# Side-chain swaps in a minibinder for LptC

The target is the lipopolysaccharide export system protein LptC.

Target sequence: MTVLSFRKLKHWPGVIALSVCAGTTAWILERLEEQNIPREAVGPDEPDSYMENFVQTAMDERGRLESRLRAKRMFHFSDDTTQLLHPALELSSDNPKAPWFARADSGWIGAGNDTVLLYGNVSVWRQNPEGLREIEVQAPDLRILPKKRYAETDSATTIITPTGITQGIGMRARLAFGLVELLKNVRTHYDEKR

Starting binder: QKLLYFNLQPGGDPKEYAEAIVKIAAELKKAAKADDDDDDDDDVTATVNDDDDGDSMSVELKFPGGLSVIYDLNNGRAIEQLN

Predicted complex (target, then binder):
């Protein structure tokens, strides 16, 4: 094999160029294949309905507001999931004078409406009848279980009350009881009255 | 003008945190009375709970208007409740 090996060495610039082209092509194809992951592995590709200025209202058995969901845009998919732009949510509480509100940049509703995911500048608050926010929770993301009146995040969370501001990592809320827990690294700033 | 602040860092001393929070509550009481408060029931209260085993210490703050907060000083957690 020695005669063939020496003669093939004169072609080394071409062999290197072909190898670089093949490696670059393989890398490009791998990137294209990753981008072309079938949507059916992660969900349907196209919505089956679309609405602007979406409003959905649910009432309880007595005709009282149970929930109201608004969004600037709504996309519904065949797997019964929903994507929302600028969602706004109103939830009744066990204290009907003090409903909870939530908003975000975007949202996702799972099949069966059991789970709501909120993303981007998430804010959740309770108002008194005069419109004062008695408590406000801010996070980059939030998972809500509307039927359980439960909310959670693992992200950095800020709680704002008239008395001050508390921050921590991770949050769980029982909205029906007005109860909000910060899970770790808690720090608080209280406002002096002046 | 006075910044009333604490930070429950991992590995911090719960007794130092409890003392800091009690002092903050006292400053908040003082600020409330300076506004000509004629009802002592509107005061901020602080209650320290120290387990006899020394494994857990918490402080509960109660505010006028129905807000209460419990700080779990060993774990750096807070539970806020609005009634």
């Amino acid at each position: 094999m020695t005669v063939l090996s020496f003669r093939k060495l004169k072609h080394w610039p071409g062999v290197i160029a072909l190898s670089v082209c093949a490696g670059t092509t393989a890398w490009i194809l791998e990137r294209l294949e990753e981008q072309n992951i079938p949507r059916e592995a992660v969900g349907p590709d196209e919505p089956d309905s679309y609405m602007e200025n979406f409003v959905q209202t649910a009432m309880d058995e007595r005709g009282r507001l149970e929930s109201r969901l608004r969004a600037k845009r709504m996309f519904h998919f065949s797997d019964d999931t929903t994507q929302l732009l600028h969602p706004a949510l109103e939830l009744s509480s066990d204290n009907p004078k003090a409903p909870w509100f939530a908003r975000a940049d975007s949202g996702w509703i799972g099949a069966g409406n059991d789970t709501v995911l909120l993303y981007g500048n998430v804010s959740v608050w309770r108002q008194n009848p005069e419109g004062l926010r008695e408590i406000e929770v801010q996070a980059p993301d939030l998972r809500i279980l509307p039927k359980k009146r439960y909310a959670e995040t693992d992200s950095a969370t800020t709680i704002i009350t008239p008395t001050g501001i508390t921050q921590g990592i991770g949050m769980r809320a029982r909205l029906a009881f007005g109860l909000v827990e910060l899970l770790k690294n808690v720090r608080t700033h209280y406002d002096e009255k002046r | 003008q006075k910044l009333l602040y604490f930070n429950l860092q991992p590995g911090g001393d719960p007794k130092e945190y409890a003392e800091a929070i009690v002092k903050i509550a006292a400053e908040l009481k003082k600020a409330a009375k300076a506004d000509d408060d004629d009802d002592d029931d509107d005061d901020v209260t602080a209650t320290v709970n120290d387990d006899d085993d020394g494994d857990s210490m918490s402080v509960e703050l109660k505010f006028p208007g129905g807000l209460s907060v419990i700080y779990d000083l060993n774990n750096g957690r807070a539970i806020e409740q609005l009634n």

All structures and binding outcomes here are computed predictions, not experimental measurements.

## p.Leu4Gly, p.Ala78Leu

Problem: Binder Leu4 rests against target Tyr190 and Glu192, and binder Ala78 against target Val186. How do these swaps affect the favourability of binding?

Solution: Predicted favourability goes down, so the start remains the best design so far. Binder Leu78 adds target Thr166 and Leu182, but binder Gly4 keeps only its backbone hydrogen bond. Lost packing or crowding may be responsible.

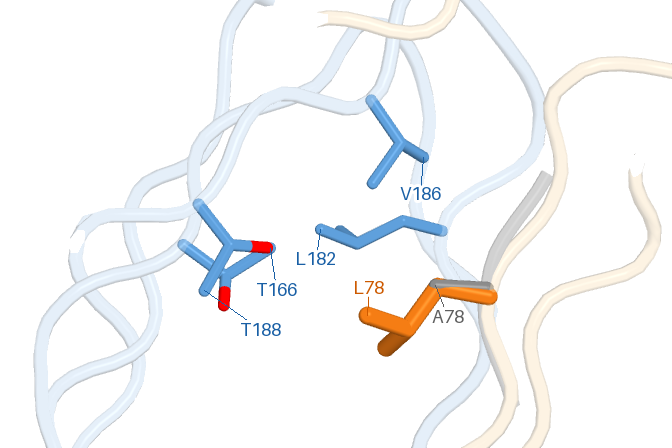
The p.Ala78Leu swap, old side chain gray and new orange, with target Thr166, Leu182 and Val186 in blue. Here and below, any dashes link polar atoms that lie close in one sampled model; the description keeps to bonds found in a majority of the models.

## p.Phe6Tyr, p.Asn7Phe, p.Leu61Tyr

Problem: Binder Phe6, Asn7 and Leu61 touch target Thr188, Arg187 and Tyr190, respectively. How would these swaps change engagement?

Solution: Predicted engagement weakens greatly. No reliable complex emerges, so contacts cannot explain why.

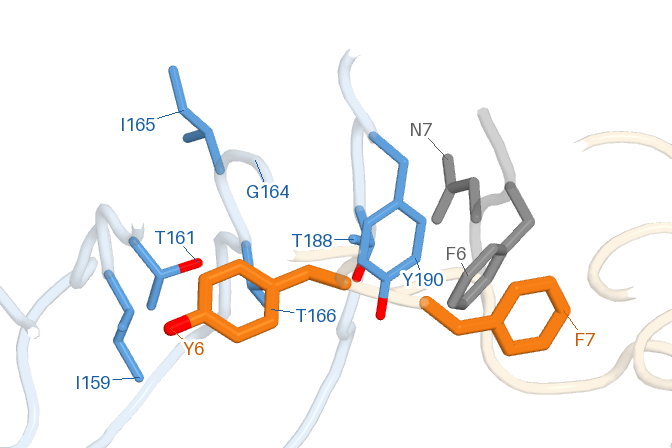
Swaps p.Phe6Tyr and p.Asn7Phe, overlaid on the earlier pose, with target Thr188 and Tyr190.

## p.Leu3Met, p.Arg77Leu

Problem: Binder Leu3 lacks steady contacts, while binder Arg77 forms a salt bridge with target Glu181 and touches Leu183. Does this variant lose affinity?

Solution: Yes, predicted affinity falls sharply. The binder's placement is uncertain, but leucine cannot form the salt bridge, which may contribute.

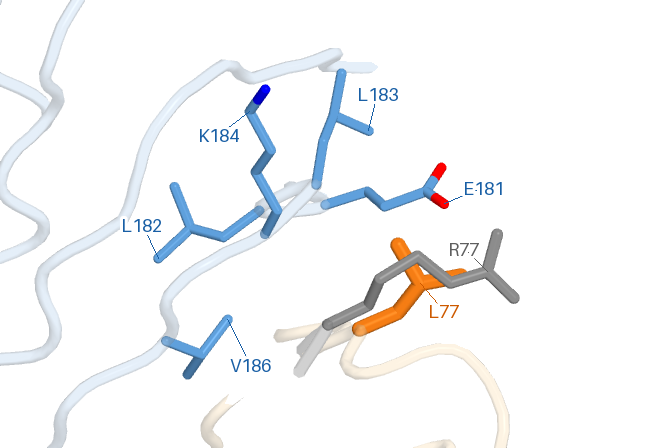
The p.Arg77Leu swap with target Glu181 and Leu183.

## p.Phe6Gly, p.Leu8Ile, p.Gln81Asn

Problem: Binder Phe6 and Leu8 pair with target Thr188 and Val186; binder Gln81 hydrogen-bonds to target Phe177's backbone. How does this variant compare with the best design so far?

Solution: It is predicted to bind far worse, with no dependable arrangement. Glycine may remove packing and loosen the binder's first strand.

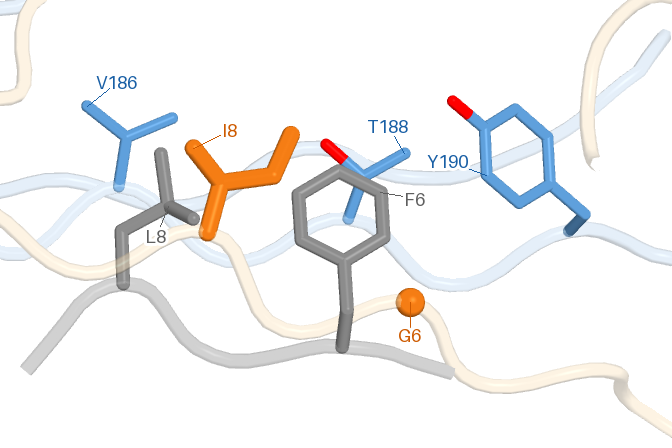
Swaps p.Phe6Gly and p.Leu8Ile with target Val186, Thr188 and Tyr190.

## p.Lys2Glu, p.Arg77Gln, p.Leu82Tyr

Problem: Binder Lys2 grazes target Glu192, binder Arg77 pairs with target Glu181, and binder Leu82 lies against target Arg126, Glu134 and Ile135. What do these swaps do to the interaction?

Solution: They greatly loosen the predicted interaction, leaving its geometry unclear. Neutralising position 77 is one possible cause.

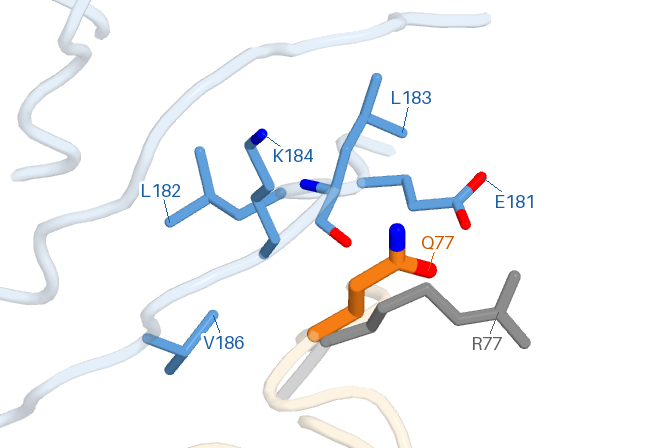
The p.Arg77Gln swap, overlaid on the earlier pose, with target Glu181 and Leu183.

## p.Tyr5Ile, p.Asn7Tyr, p.Gly76Pro

Problem: Binder Tyr5 spans target Arg187 to His189, binder Asn7 touches target Arg187, and binder Gly76 hydrogen-bonds to target Asn185 and Val186. How is the favourability of binding affected?

Solution: Predicted favourability drops steeply, and no trustworthy pose appears. Proline lacks a backbone hydrogen to donate and may disrupt strand pairing.

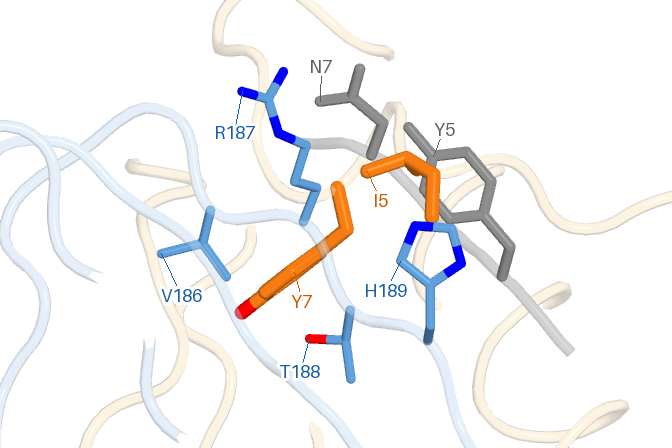
Swaps p.Tyr5Ile and p.Asn7Tyr, overlaid on the earlier pose, with target Arg187 and His189.

## p.Ala32Ser, p.Leu67Gly, p.Tyr71Met

Problem: Binder Ala32 has no regular partner, binder Leu67 touches target Thr161, and binder Tyr71 hydrogen-bonds to target Thr188 and Tyr190. How would engagement change?

Solution: Modelled engagement weakens greatly, with no settled placement. Losing the tyrosine hydroxyl or the leucine's packing could matter.

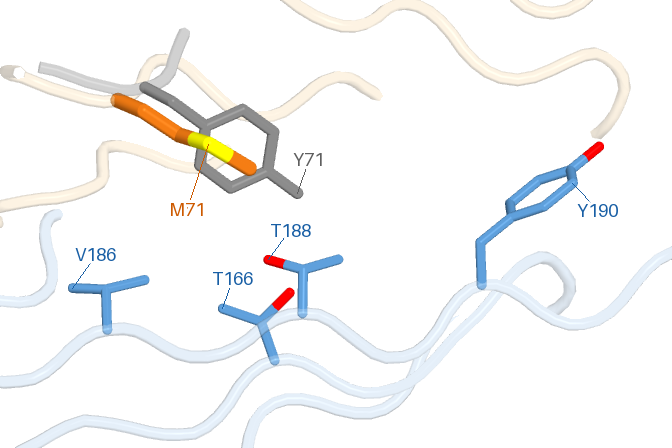
The p.Tyr71Met swap with target Thr188 and Tyr190.

## p.Lys2Leu, p.Leu28Lys

Problem: Binder Lys2 brushes target Glu192, and Leu28, on the binder's helix, meets target Tyr190. Does this variant lose affinity?

Solution: Yes, the predicted loss is large and the pose unresolved. Lysine's charge may suit this aromatic contact poorly.

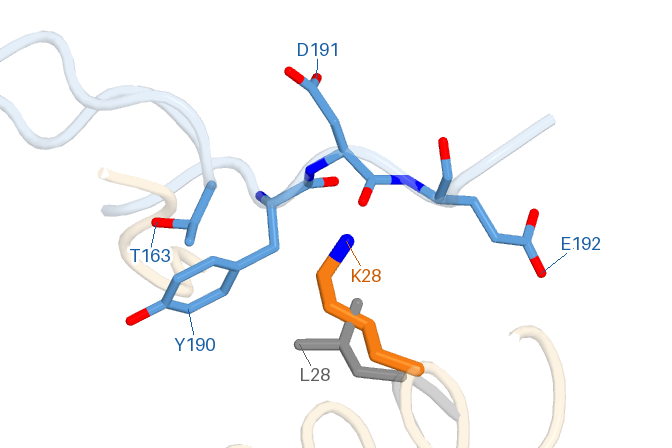
The p.Leu28Lys swap, overlaid on the earlier pose, with target Tyr190 and Glu192.

## p.Arg77Ile, p.Ala78Lys, p.Asn83Asp

Problem: Binder Arg77 and Ala78 contact target Glu181 and Val186, respectively; binder Asn83 skims target Arg126. How does binding compare with the best design so far?

Solution: Predicted binding is far worse, with no convincing complex. Removing the salt bridge or placing charge among nonpolar neighbours could be costly.

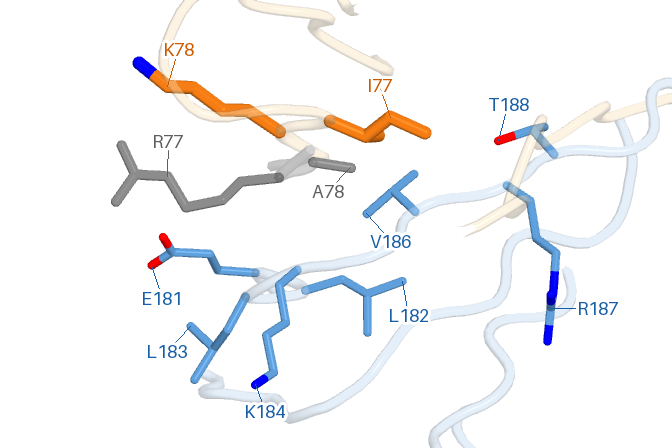
Swaps p.Arg77Ile and p.Ala78Lys, overlaid on the earlier pose, with target Glu181, Leu182 and Val186.

## p.Pro10Lys, p.Tyr17Gln, p.Gln81Arg

Problem: Binder Pro10 grazes target Asn185, binder Tyr17 lacks steady contacts, and binder Gln81 hydrogen-bonds to target Phe177. What happens to the interaction?

Solution: The predicted interaction loosens. Binder Arg81 trades the hydrogen bond for contact with target Leu179, which binder Ile79 loses. The other swaps might disturb the binder's fold.

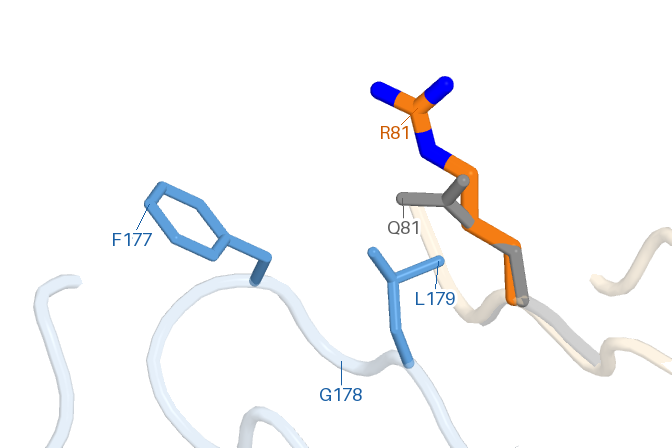
The p.Gln81Arg swap with target Phe177, Gly178 and Leu179.

## p.Asp35Val, p.Leu61Val, p.Arg77Glu

Problem: Binder Asp35 and Arg77 form salt bridges with target Lys193 and Glu181; binder Leu61 touches target Tyr190. How is the favourability of binding affected?

Solution: Computed favourability falls sharply, and placement is unreliable. Neither bridge can persist, and binder Glu77 may repel target Glu181.

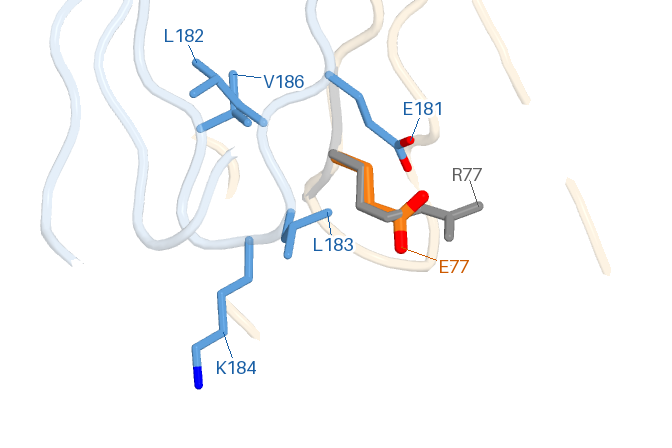
The p.Arg77Glu swap with target Glu181 and Leu183.

## p.Ala78Val, p.Glu80Phe

Problem: On the binder's last strand, Ala78 touches target Val186, while binder Glu80 touches target Ile159 and hydrogen-bonds to Thr166. How would engagement change?

Solution: Predicted engagement strengthens, and both swaps carry forward. Binder Val78 adds packing against target Leu182, and binder Phe80 covers target Ile135, Ile159, Thr161 and Thr166. This largely nonpolar surface probably prefers hydrophobic partners, though neither swap is tested alone.

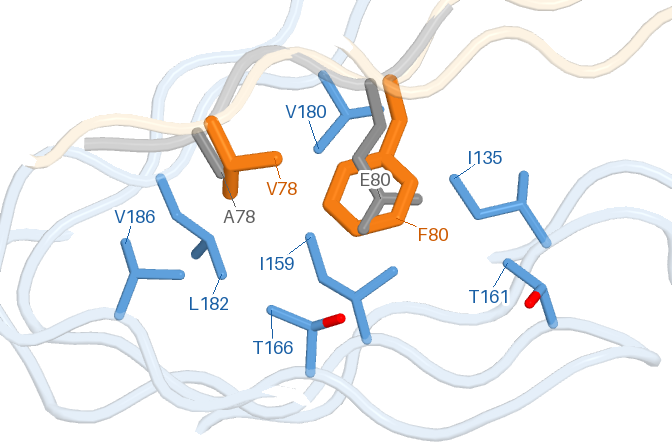
Swaps p.Glu80Phe and p.Ala78Val with target Ile135, Ile159, Leu182 and Val186.

## p.Leu4Tyr, p.Asn7Glu, p.Gln81Arg

Problem: Binder Leu4 and Asn7 touch target Glu192 and Arg187; binder Gln81 now only brushes target Gly178 and Leu179. Does this variant lose affinity?

Solution: No, it gains predicted affinity, and all three swaps join the best design so far. Binder Tyr4 adds a hydrogen bond to target Glu192, and binder Arg81 rests on target Leu179. Binder Glu7 may complement target Arg187's charge, although no salt bridge appears. Since p.Gln81Arg also occurs in a poorer variant, its contribution is especially uncertain.

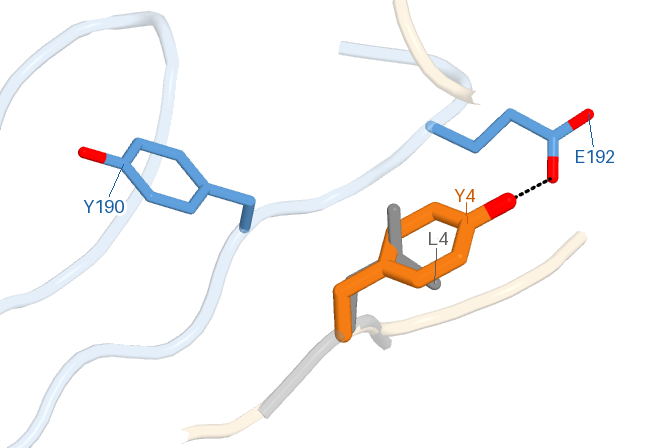
The p.Leu4Tyr swap with target Tyr190 and Glu192.

## p.Lys2Gln, p.Glu7Lys, p.Val78Ile

Problem: Binder Lys2 and Glu7 contact target Glu192 and Arg187; binder Val78 sits against target Leu182 and Val186. How does this variant compare with the best design so far?

Solution: It is predicted to bind far worse. Those contacts persist and binder Ile78 reaches target Thr166, but binder Phe6 loses packing against target Thr188 and Tyr190. Crowding, or repulsion between binder Lys7 and target Arg187, may explain this.

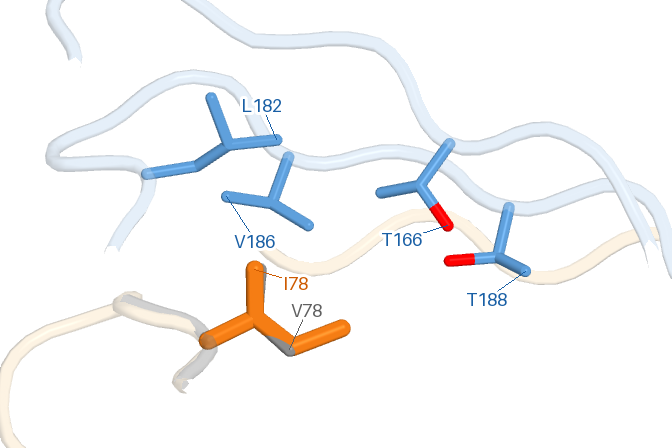
The p.Val78Ile swap with target Thr166, Leu182 and Val186.

## p.Tyr4Asn, p.Leu28Trp, p.Phe80Trp

Problem: Binder Tyr4 and Leu28 both contact target Tyr190 and Glu192; binder Phe80 covers the patch around target Ile159. What do these swaps do to the interaction?

Solution: The modelled interaction loosens greatly. Binder Asn4 and Trp28 lose target Glu192, with Trp28 reaching target Thr163 instead. Binder Trp80 shifts its packing from target Thr161 to Val180 and Leu182. The tryptophans may be too bulky, or asparagine too short.

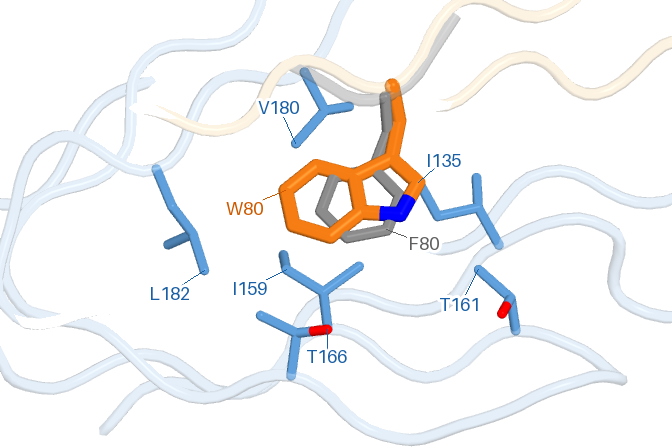
The p.Phe80Trp swap with target Ile159, Thr161, Val180 and Leu182.

## p.Leu28Met, p.Leu82Phe

Problem: Binder Leu28 touches target Tyr190 and Glu192; binder Leu82 nestles against target Trp100, Arg126 and Ile135. How is the favourability of binding affected?

Solution: Predicted favourability goes down. Binder Met28 loses target Glu192, and binder Phe82 loses target Trp100. Both remain hydrophobic, suggesting that shape matters too.

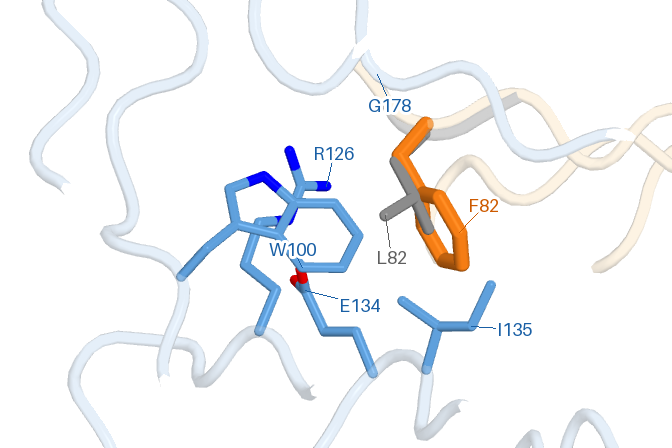
The p.Leu82Phe swap with target Trp100, Arg126 and Ile135.

## p.Glu7Ile, p.Phe63Tyr

Problem: Binder Glu7 touches target Arg187, and binder Phe63 touches target Thr163 and Tyr190. How would engagement change?

Solution: Predicted engagement weakens. Binder Ile7 keeps its contact, but binder Tyr63 loses target Tyr190, and binder Tyr4 loses its hydrogen bond to target Glu192. The missing charge or added hydroxyl could be responsible.

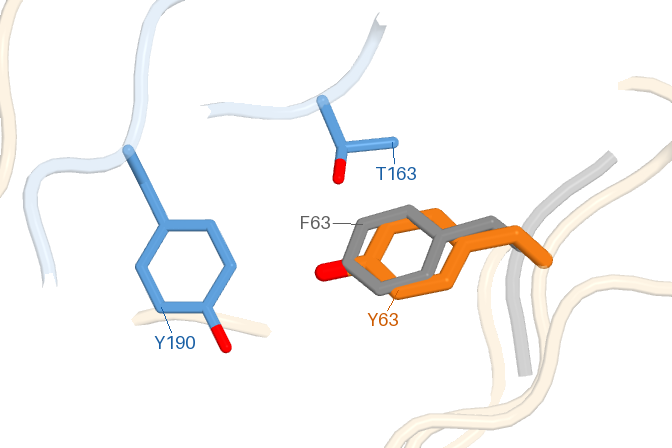
The p.Phe63Tyr swap with target Thr163 and Tyr190.

## What the predictions favour

The overall best design carries p.Leu4Tyr, p.Asn7Glu, p.Ala78Val, p.Glu80Phe and p.Gln81Arg. It is predicted to bind far better than the start, through a confidently modelled interface.

Final binder: QKLYYFELQPGGDPKEYAEAIVKIAAELKKAAKADDDDDDDDDVTATVNDDDDGDSMSVELKFPGGLSVIYDLNNGRVIFRLN

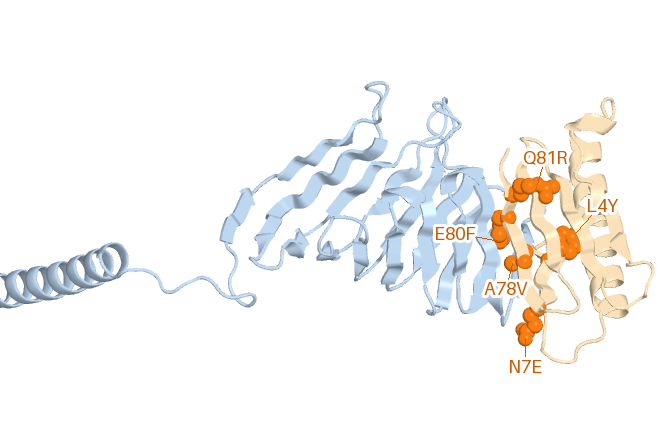
The final complex, with the target pale blue, the binder pale orange and changed side chains as orange spheres.

The predictions favour two binder strands that pair with the target's backbone: the first along target Val186 to Glu192, the last along target Gly178 to Leu182.

On the binder's last strand, they favour positive Arg77 opposite target Glu181, compact Val78, aromatic Phe80 over the nonpolar patch, and aliphatic Leu82. On its first strand, they favour hydrogen-bonding Tyr4, aromatic Phe6, and acidic Glu7 beside target Arg187. Around target Tyr190, the binder keeps hydrophobic Leu28, Leu61 and Phe63, plus hydrogen-bonding Tyr71.

The binder changes to avoid appear to be new glycine or proline in strands, loss of positive charge at 77, lysine at 7, and extra bulk beyond the favoured residues at 28, 78, 80 and 82. Because every variant combines swaps, each single-position preference remains an inference.